The target was a bacterial acylphosphatase.

Target sequence: MAEPISMRVSVSGKVQGVFYRVTVQDWAQELGVKGWVRNEPDGSVTALLQHQHKPVLDEMLRRMWQGPPKAVVLTLHSEQLEAQLQYDEFSVLR

Starting minibinder sequence: MRTETIKTEKFNIELSARRERFPGSDREPYKVEIRFIEKPGKPRAYLKSTIFAPSEAAALAAAREKAEKIAEAAQDPRHMAELRRAARRLQ

The predicted pose of the binder on its target:
Amino acid sequence: MAEPISMRVSVSGKVQGVFYRVTVQDWAQELGVKGWVRNEPDGSVTALLQHQHKPVLDEMLRRMWQGPPKAVVLTLHSEQLEAQLQYDEFSVLR
Amino acid sequence: MRTETIKTEKFNIELSARRERFPGSDREPYKVEIRFIEKPGKPRAYLKSTIFAPSEAAALAAAREKAEKIAEAAQDPRHMAELRRAARRLQ
């Protein structure tokens, strides 16, 4: 009953070099969301988000759509995943 | 709300688009849900993806591109088996 919901999120636009990943990490820590975020070679950002409650993940998506001030998000694609490894923290990956 | 269905021999792909309210955002996006539904036969695969974009046209264009890639992958039996495994894990 307590298995988390996992989502993979892909964000395109002006999202690298604008503090996107650290901002997402800050939001995840504030909201209790676990997982990771990383830059991709094609200029996009990918995140994995885990939380027990879908409304919390929906709030994460809302914030990620807005992004930090210098970001310009053009598309955000999310996909719910089957239960993954459970994460204890939210990490910025390189 | 706008809907489209892409019908193939083995599956349907349903696209549904609507404006999404994001309180506190300067930009309210358009959201397209992509539902891949294998036609009747057991087991049935089901996959759901969501795209947000700044306009209805942009969101639908991205969703159609994704749907075409899913449909092409499903033509290959190896890829179709992967889709069925992923769908079972999600359902």

Every structure and binding outcome here was predicted by computation, not measured.

Introducing F22Y was predicted to lower binding to the target. The binder's Phe22, in a loop, had rested against target Arg62 and Trp65, whereas the tyrosine variant could not be placed reliably. The added hydroxyl may have been hard to accommodate there.

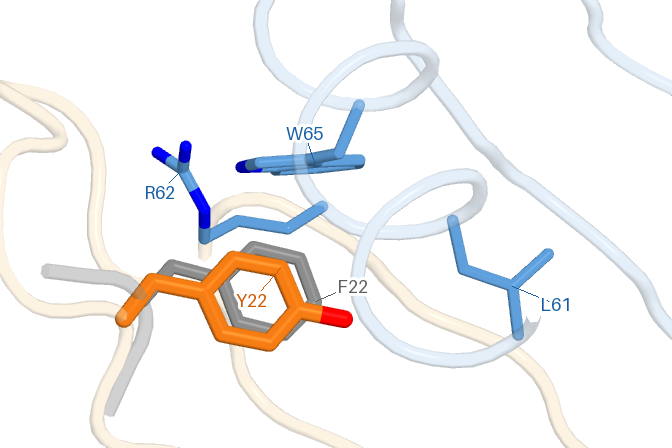
F22Y, with the old side chain in gray, the new one in orange, and target Leu61, Arg62 and Trp65 in blue. Here and below, any dashes link polar atoms that lie close in one sampled model; only those that persist from model to model count as bonds in the text.

When F52L was put into the binder, predicted affinity rose. Like phenylalanine, leucine on the binder's fourth strand lay against target Trp65 and Leu76 and kept a backbone hydrogen bond with the latter. The contacts did not explain the gain, though a smaller hydrophobic side chain may have fitted more easily. This variant became the running best.

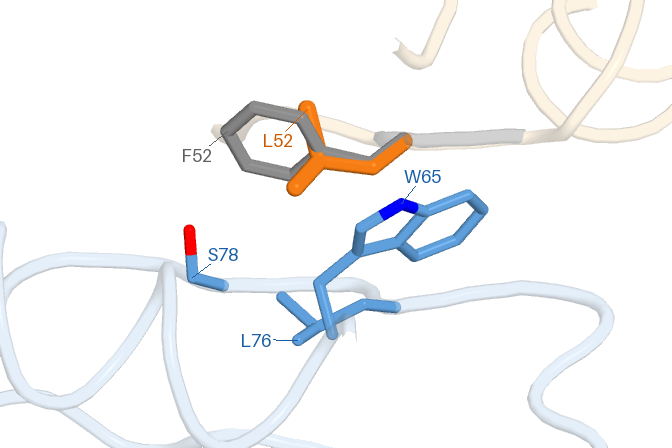
F52L beside target Trp65, Leu76 and Ser78.

S25D, compared with the running best, produced looser predicted binding. The binder's loop serine had only grazed target Arg62, Trp65 and Gln66. Aspartate hydrogen-bonded to that tryptophan, but binder Arg27 lost its backbone hydrogen bond to the same residue. The exchange was apparently a poor one, despite new contacts from the binder's second helix.

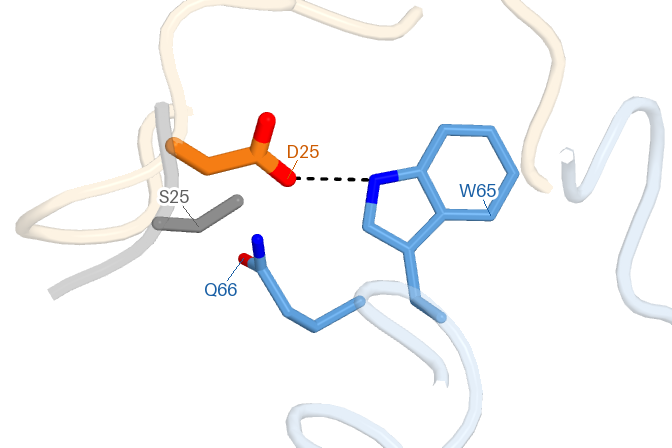
S25D beside target Trp65 and Gln66.

With P29F in place, the target was predicted to be engaged worse than by the running best. Both side chains touched target Trp65, but binder Arg27 again lost its backbone bond. Proline restricts the backbone and may have held this loop in a useful shape.

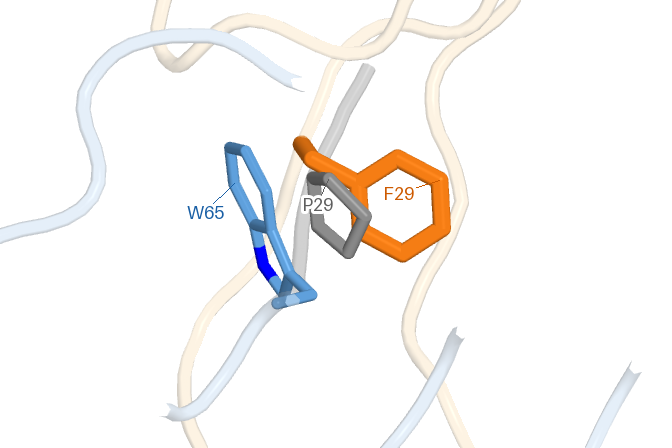
P29F beside target Trp65.

Introducing K48V was predicted to raise binding, and the swap was kept. Lysine on the fourth strand had brushed target Glu79, and valine brushed both Glu79 and Gln80. Binder Arg89 traded packing against target Glu82 for a hydrogen bond to the backbone of target Glu3, while binder Leu90 met target Gln80. Valine favors strand conformations, so the benefit may have been indirect.

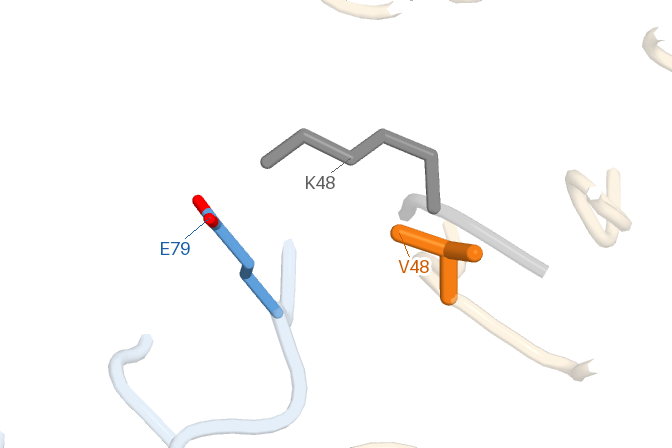
K48V beside target Glu79.

When T50E and L90E went in together, predicted affinity rose, and both were carried forward. Binder position 50 kept its backbone pairing with target Ser78, while position 90, in the second helix, let go of target Gln80. The backbone of binder Asp26 gained a hydrogen bond to target Gln66, although binder Arg88 approached the similarly charged target Lys54. Neither swap could be credited alone.

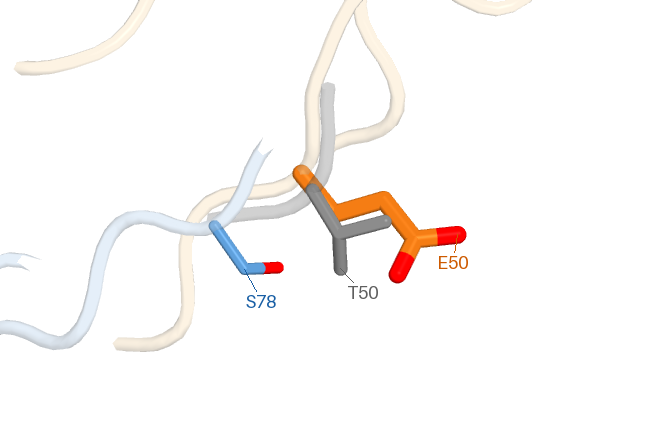
T50E beside target Ser78.

F22Q, P29F and E50D, compared with the running best, produced far looser predicted binding, and no dependable complex emerged. Binder Phe22 and Pro29 had both touched target Trp65, and binder Glu50 had paired with target Ser78. The variant thus altered the loop and the strand at once, and the damage could not be apportioned.

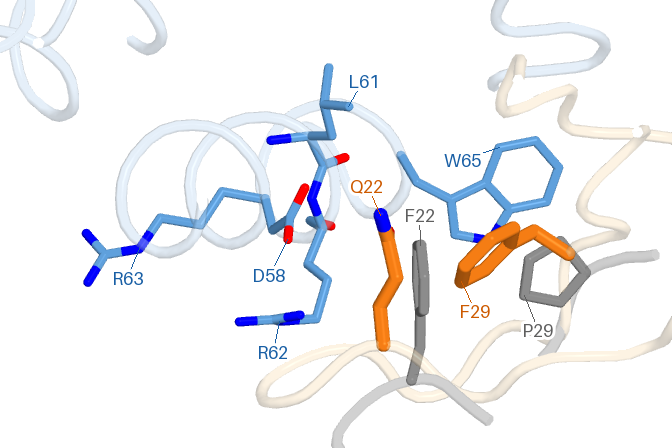
F22Q and P29F, laid onto the earlier design's pose, near target Leu61, Arg62 and Trp65.

With P40R, I51V and E90A in place, modelled engagement of the target improved, giving a new running best. Binder loop position 40 made no lasting contact before or after, Val51 kept isoleucine's contact with target His77, and Ala90 lightly touched target Ile5, Lys54 and Gln80. Binder Val48 gained a backbone pairing with target Gln80, and binder Ser49 moved its hydrogen bond from target His77 to the backbone of Ser78. The longer strand pairing plausibly helped, whichever swap caused it.

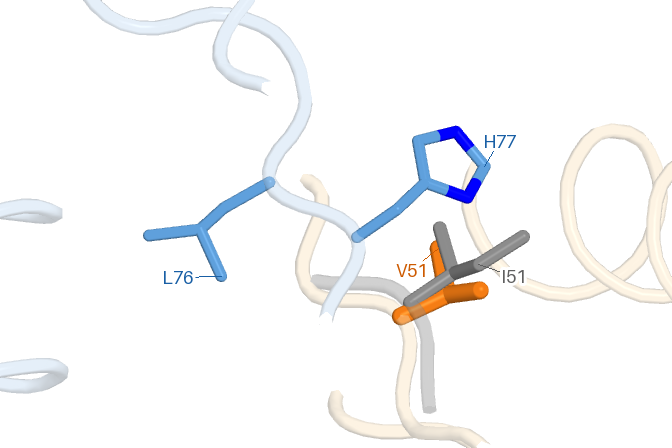
I51V beside target Leu76 and His77.

Introducing E50D and L52A was predicted to lower binding sharply, leaving no trustworthy placement. Both binder positions had paired with the target's strand. Alanine removed most of the side chain that had covered target Trp65 and Leu76, and aspartate is a poor strand former, so either could have contributed.

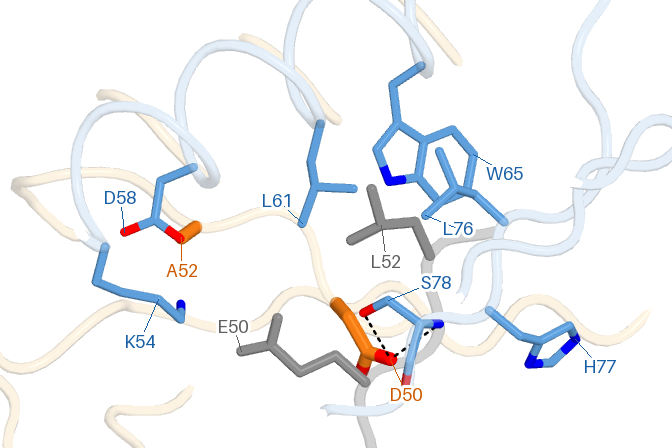
E50D and L52A near target Asp58, Trp65, Leu76 and Ser78.

When E82H was put into the binder's second helix, predicted affinity roughly held. Glutamate had sat against the target's own Glu82, and histidine replaced that pairing of like charges with a hydrogen bond. However, binder Arg89 exchanged its salt bridge to target Glu3 for other contacts, perhaps cancelling the benefit. The swap was not kept.

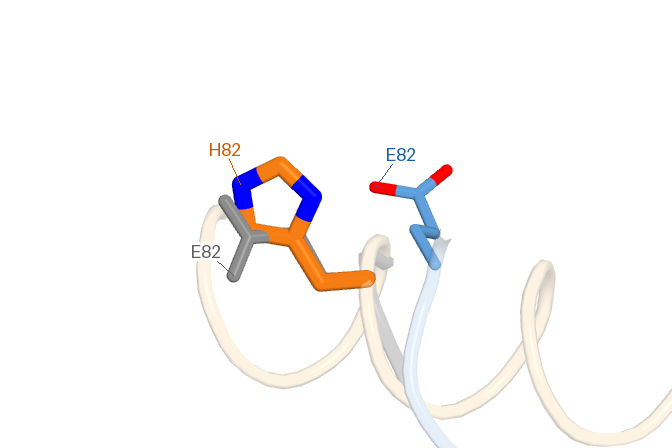
Binder E82H beside target Glu82.

P29F alone, compared with the current running best, produced looser predicted binding. Phenylalanine still met target Trp65, but binder Ser25 lost its hydrogen bond to target Gln66, and binder Arg27 its backbone bond to target Trp65. This reinforced the inference that proline organized the loop.

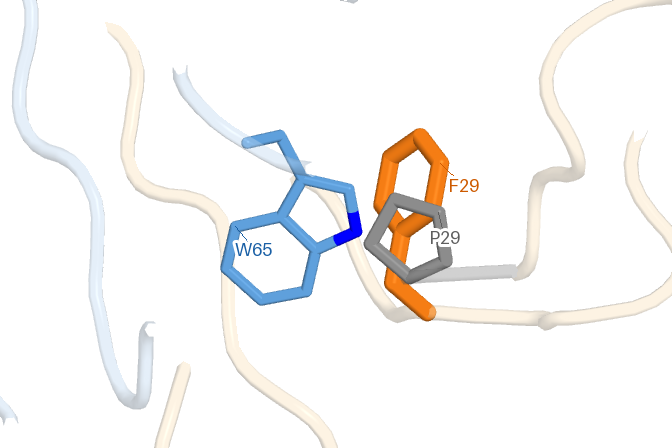
P29F next to target Trp65.

With L47H in place, predicted engagement was far worse than for the running best. Binder Leu47, on the fourth strand, had only skimmed target Gln80, and histidine made no stable contact. Yet the bonds from binder Val48 and Ser49 to the target's backbone disappeared. Leucine may have supported this end of the strand from within the binder.

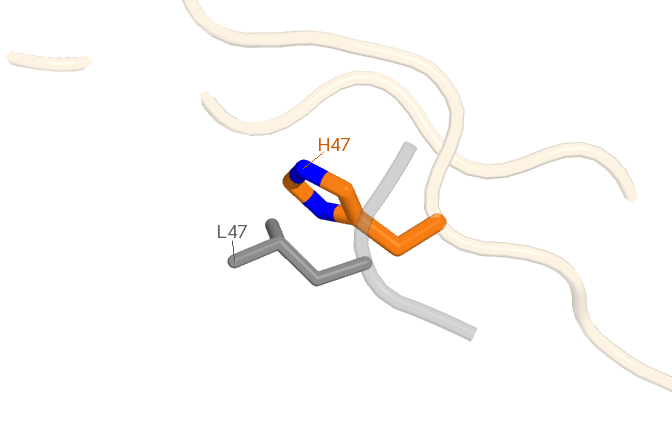
L47H, with no target residue near enough to be drawn.

Introducing L52V, A62V and K66V was predicted to leave binding about the same, and none was kept. Binder Val52 retained contact with target Trp65 and the backbone bond to Leu76, but no longer packed against that leucine. In the binder's first helix, position 62 shifted its faint contact from target His77 to Thr75, and position 66 traded a salt bridge with target Glu79 for packing against His77. Gains may have balanced losses, which included the backbone bond of binder Arg27.

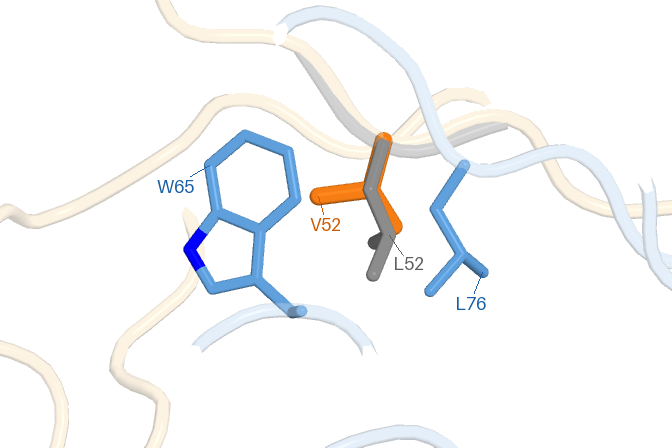
L52V beside target Trp65 and Leu76.

When L52D was put into the binder, predicted affinity fell steeply, and the complex could not be modelled with confidence. Leucine had nestled against target Trp65 and Leu76. Burying a carboxylate there would cost it its water, which suggested that this site needed a hydrophobic side chain.

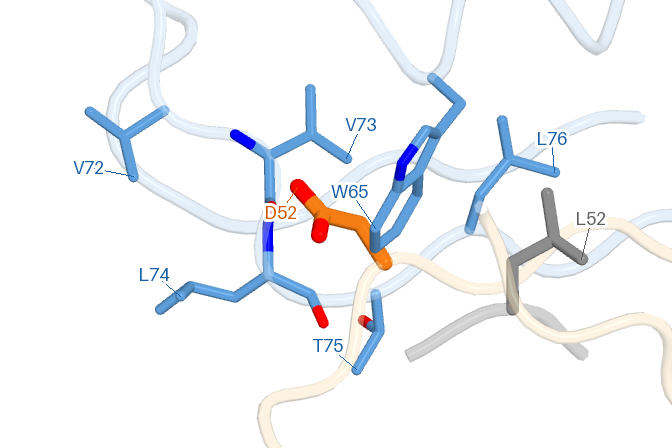
L52D, laid onto the earlier design's pose, near target Trp65, Val73 and Leu76.

L47Y, compared with the running best, produced far looser predicted binding. Tyrosine lost leucine's slight touch on target Gln80, and binder Val48 and Ser49 again lost their bonds to the target's backbone, with the serine turning to target His77 and Glu79. Two polar rings had now had the same effect, consistent with a structural role for leucine.

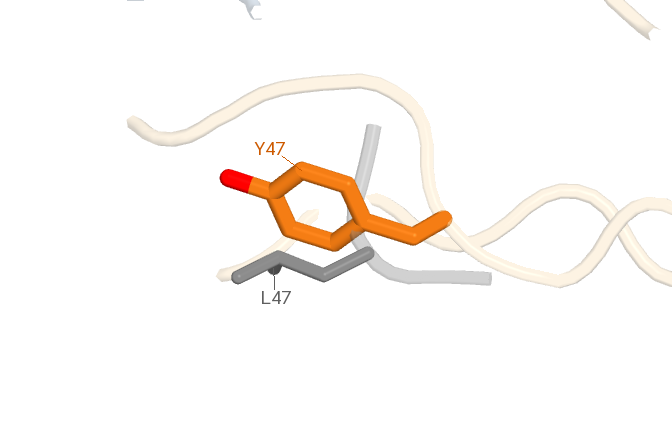
L47Y, with no target residue close enough to appear.

With L47Q, E50D and L52Y in place, the target was predicted to be engaged worse than by the running best. Binder Asp50 and Tyr52 preserved their backbone pairings, and the tyrosine still covered target Trp65 and Leu76. Binder Gln47 made no persistent contact, and Val48 lost its pairing with target Gln80. That echoed the other replacements of binder Leu47, although no swap was isolated here.

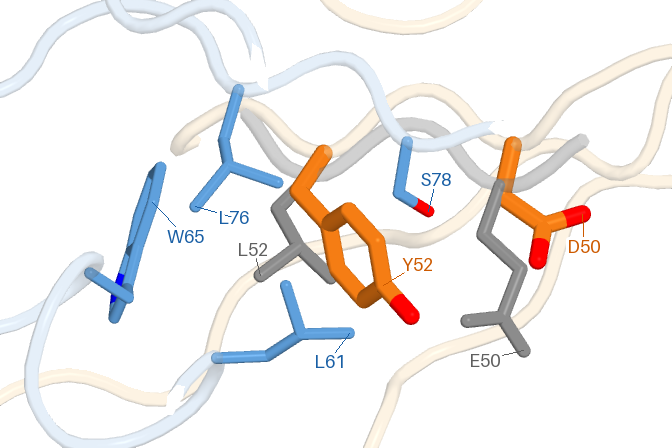
L52Y and E50D near target Leu61, Trp65, Leu76 and Ser78.

Introducing A90F was predicted to lower binding. Where alanine had made glancing contacts, phenylalanine pressed against target Ile5, Met7, Lys54 and Gln80, but binder Ala86 lost contact with target Glu82. The bulky ring may have nudged the second helix away from a better position.

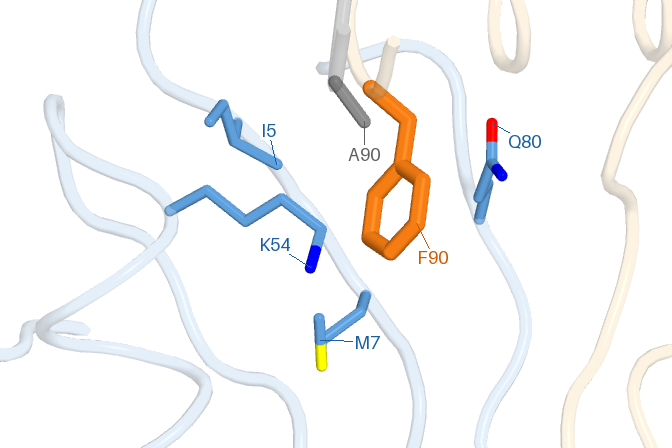
A90F among target Ile5, Met7, Lys54 and Gln80.

When P29F, E82M and R89P went in together, predicted affinity fell greatly, with no reliable docked arrangement. The original binder residues had touched target Trp65, Glu82 and Glu3, respectively. Proline at 89 removed a salt-bridging side chain and could have distorted the helix, but P29F had already been unfavorable alone, so the cause remained uncertain.

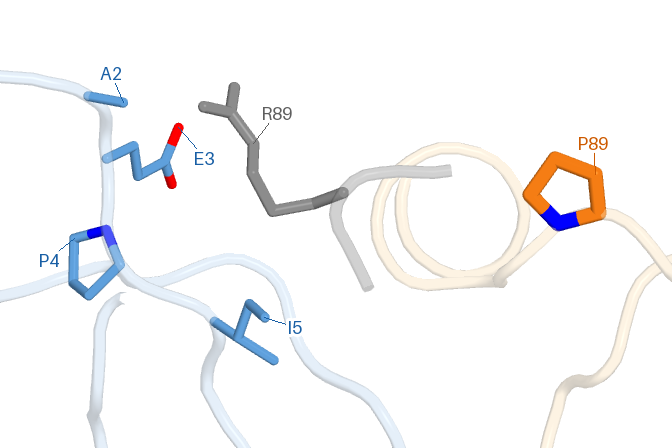
R89P, laid onto the earlier design's pose, near target Ala2, Glu3, Pro4 and Ile5.

R27T, E82A and A90Y, compared with the running best, produced far looser predicted binding. Binder Thr27 hydrogen-bonded to target Trp65 but lacked arginine's packing there and its bond to the backbone of target Val73. Binder Ala82 scarcely reached target Glu82. Binder Tyr90 met the same residues as phenylalanine had and hydrogen-bonded to target Asp58, while binder Arg89 lost its salt bridge to target Glu3. The losses seemingly outweighed the new contacts.

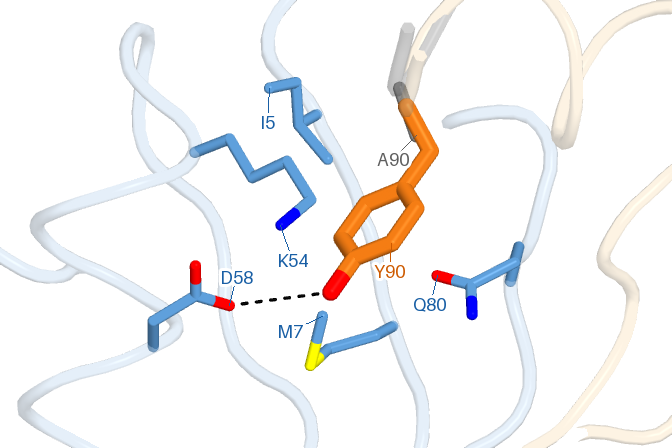
A90Y among target Ile5, Met7, Lys54, Asp58 and Gln80.

The best design overall was the eighth variant, which carried P40R, K48V, T50E, I51V, F52L and L90A relative to the start. It was predicted to bind far better than the starting design, with a confidently modelled interface.

Final sequence: MRTETIKTEKFNIELSARRERFPGSDREPYKVEIRFIEKRGKPRAYLVSEVLAPSEAAALAAAREKAEKIAEAAQDPRHMAELRRAARRAQ

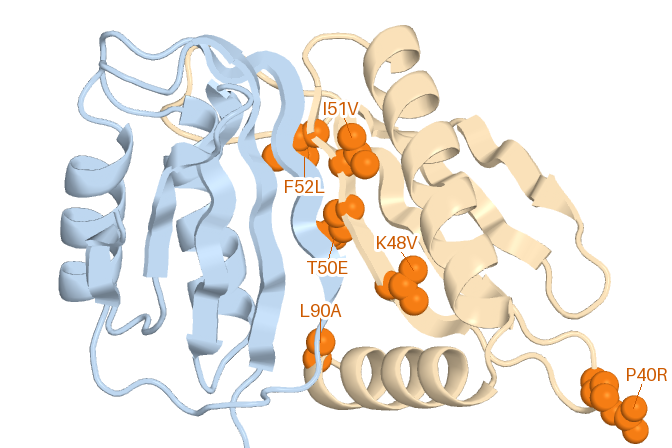
The whole final complex, with the target in pale blue, the binder in pale orange, and side chains that differ from the start as orange spheres.

The predictions favored a binder whose fourth strand paired, through positions 48, 50 and 52, with the backbone of target Gln80, Ser78 and Leu76. Valine suited position 48, and leucine at 47 appeared to support the pairing. Position 52 did best with a medium hydrophobic side chain, leucine, against target Trp65 and Leu76. Binder Phe22, Arg27 and Pro29 surrounded the same tryptophan with an aromatic ring, a long hydrogen-bonding side chain and a rigid loop residue. The best design also kept Val51 against target His77, a small residue at 90, and salt bridges from binder Lys66, Arg85 and Arg89 to target Glu79, Glu82 and Glu3.

In the binder, the predictions disfavored aspartate at 25 or 52, tyrosine at 22, phenylalanine at 29, polar replacements at 47 and aromatic bulk at 90. Aspartate at 50 appeared only in poorer variants, though never alone. Extra contacts generally did not pay when the loop, the paired strand or the second helix gave up existing ones.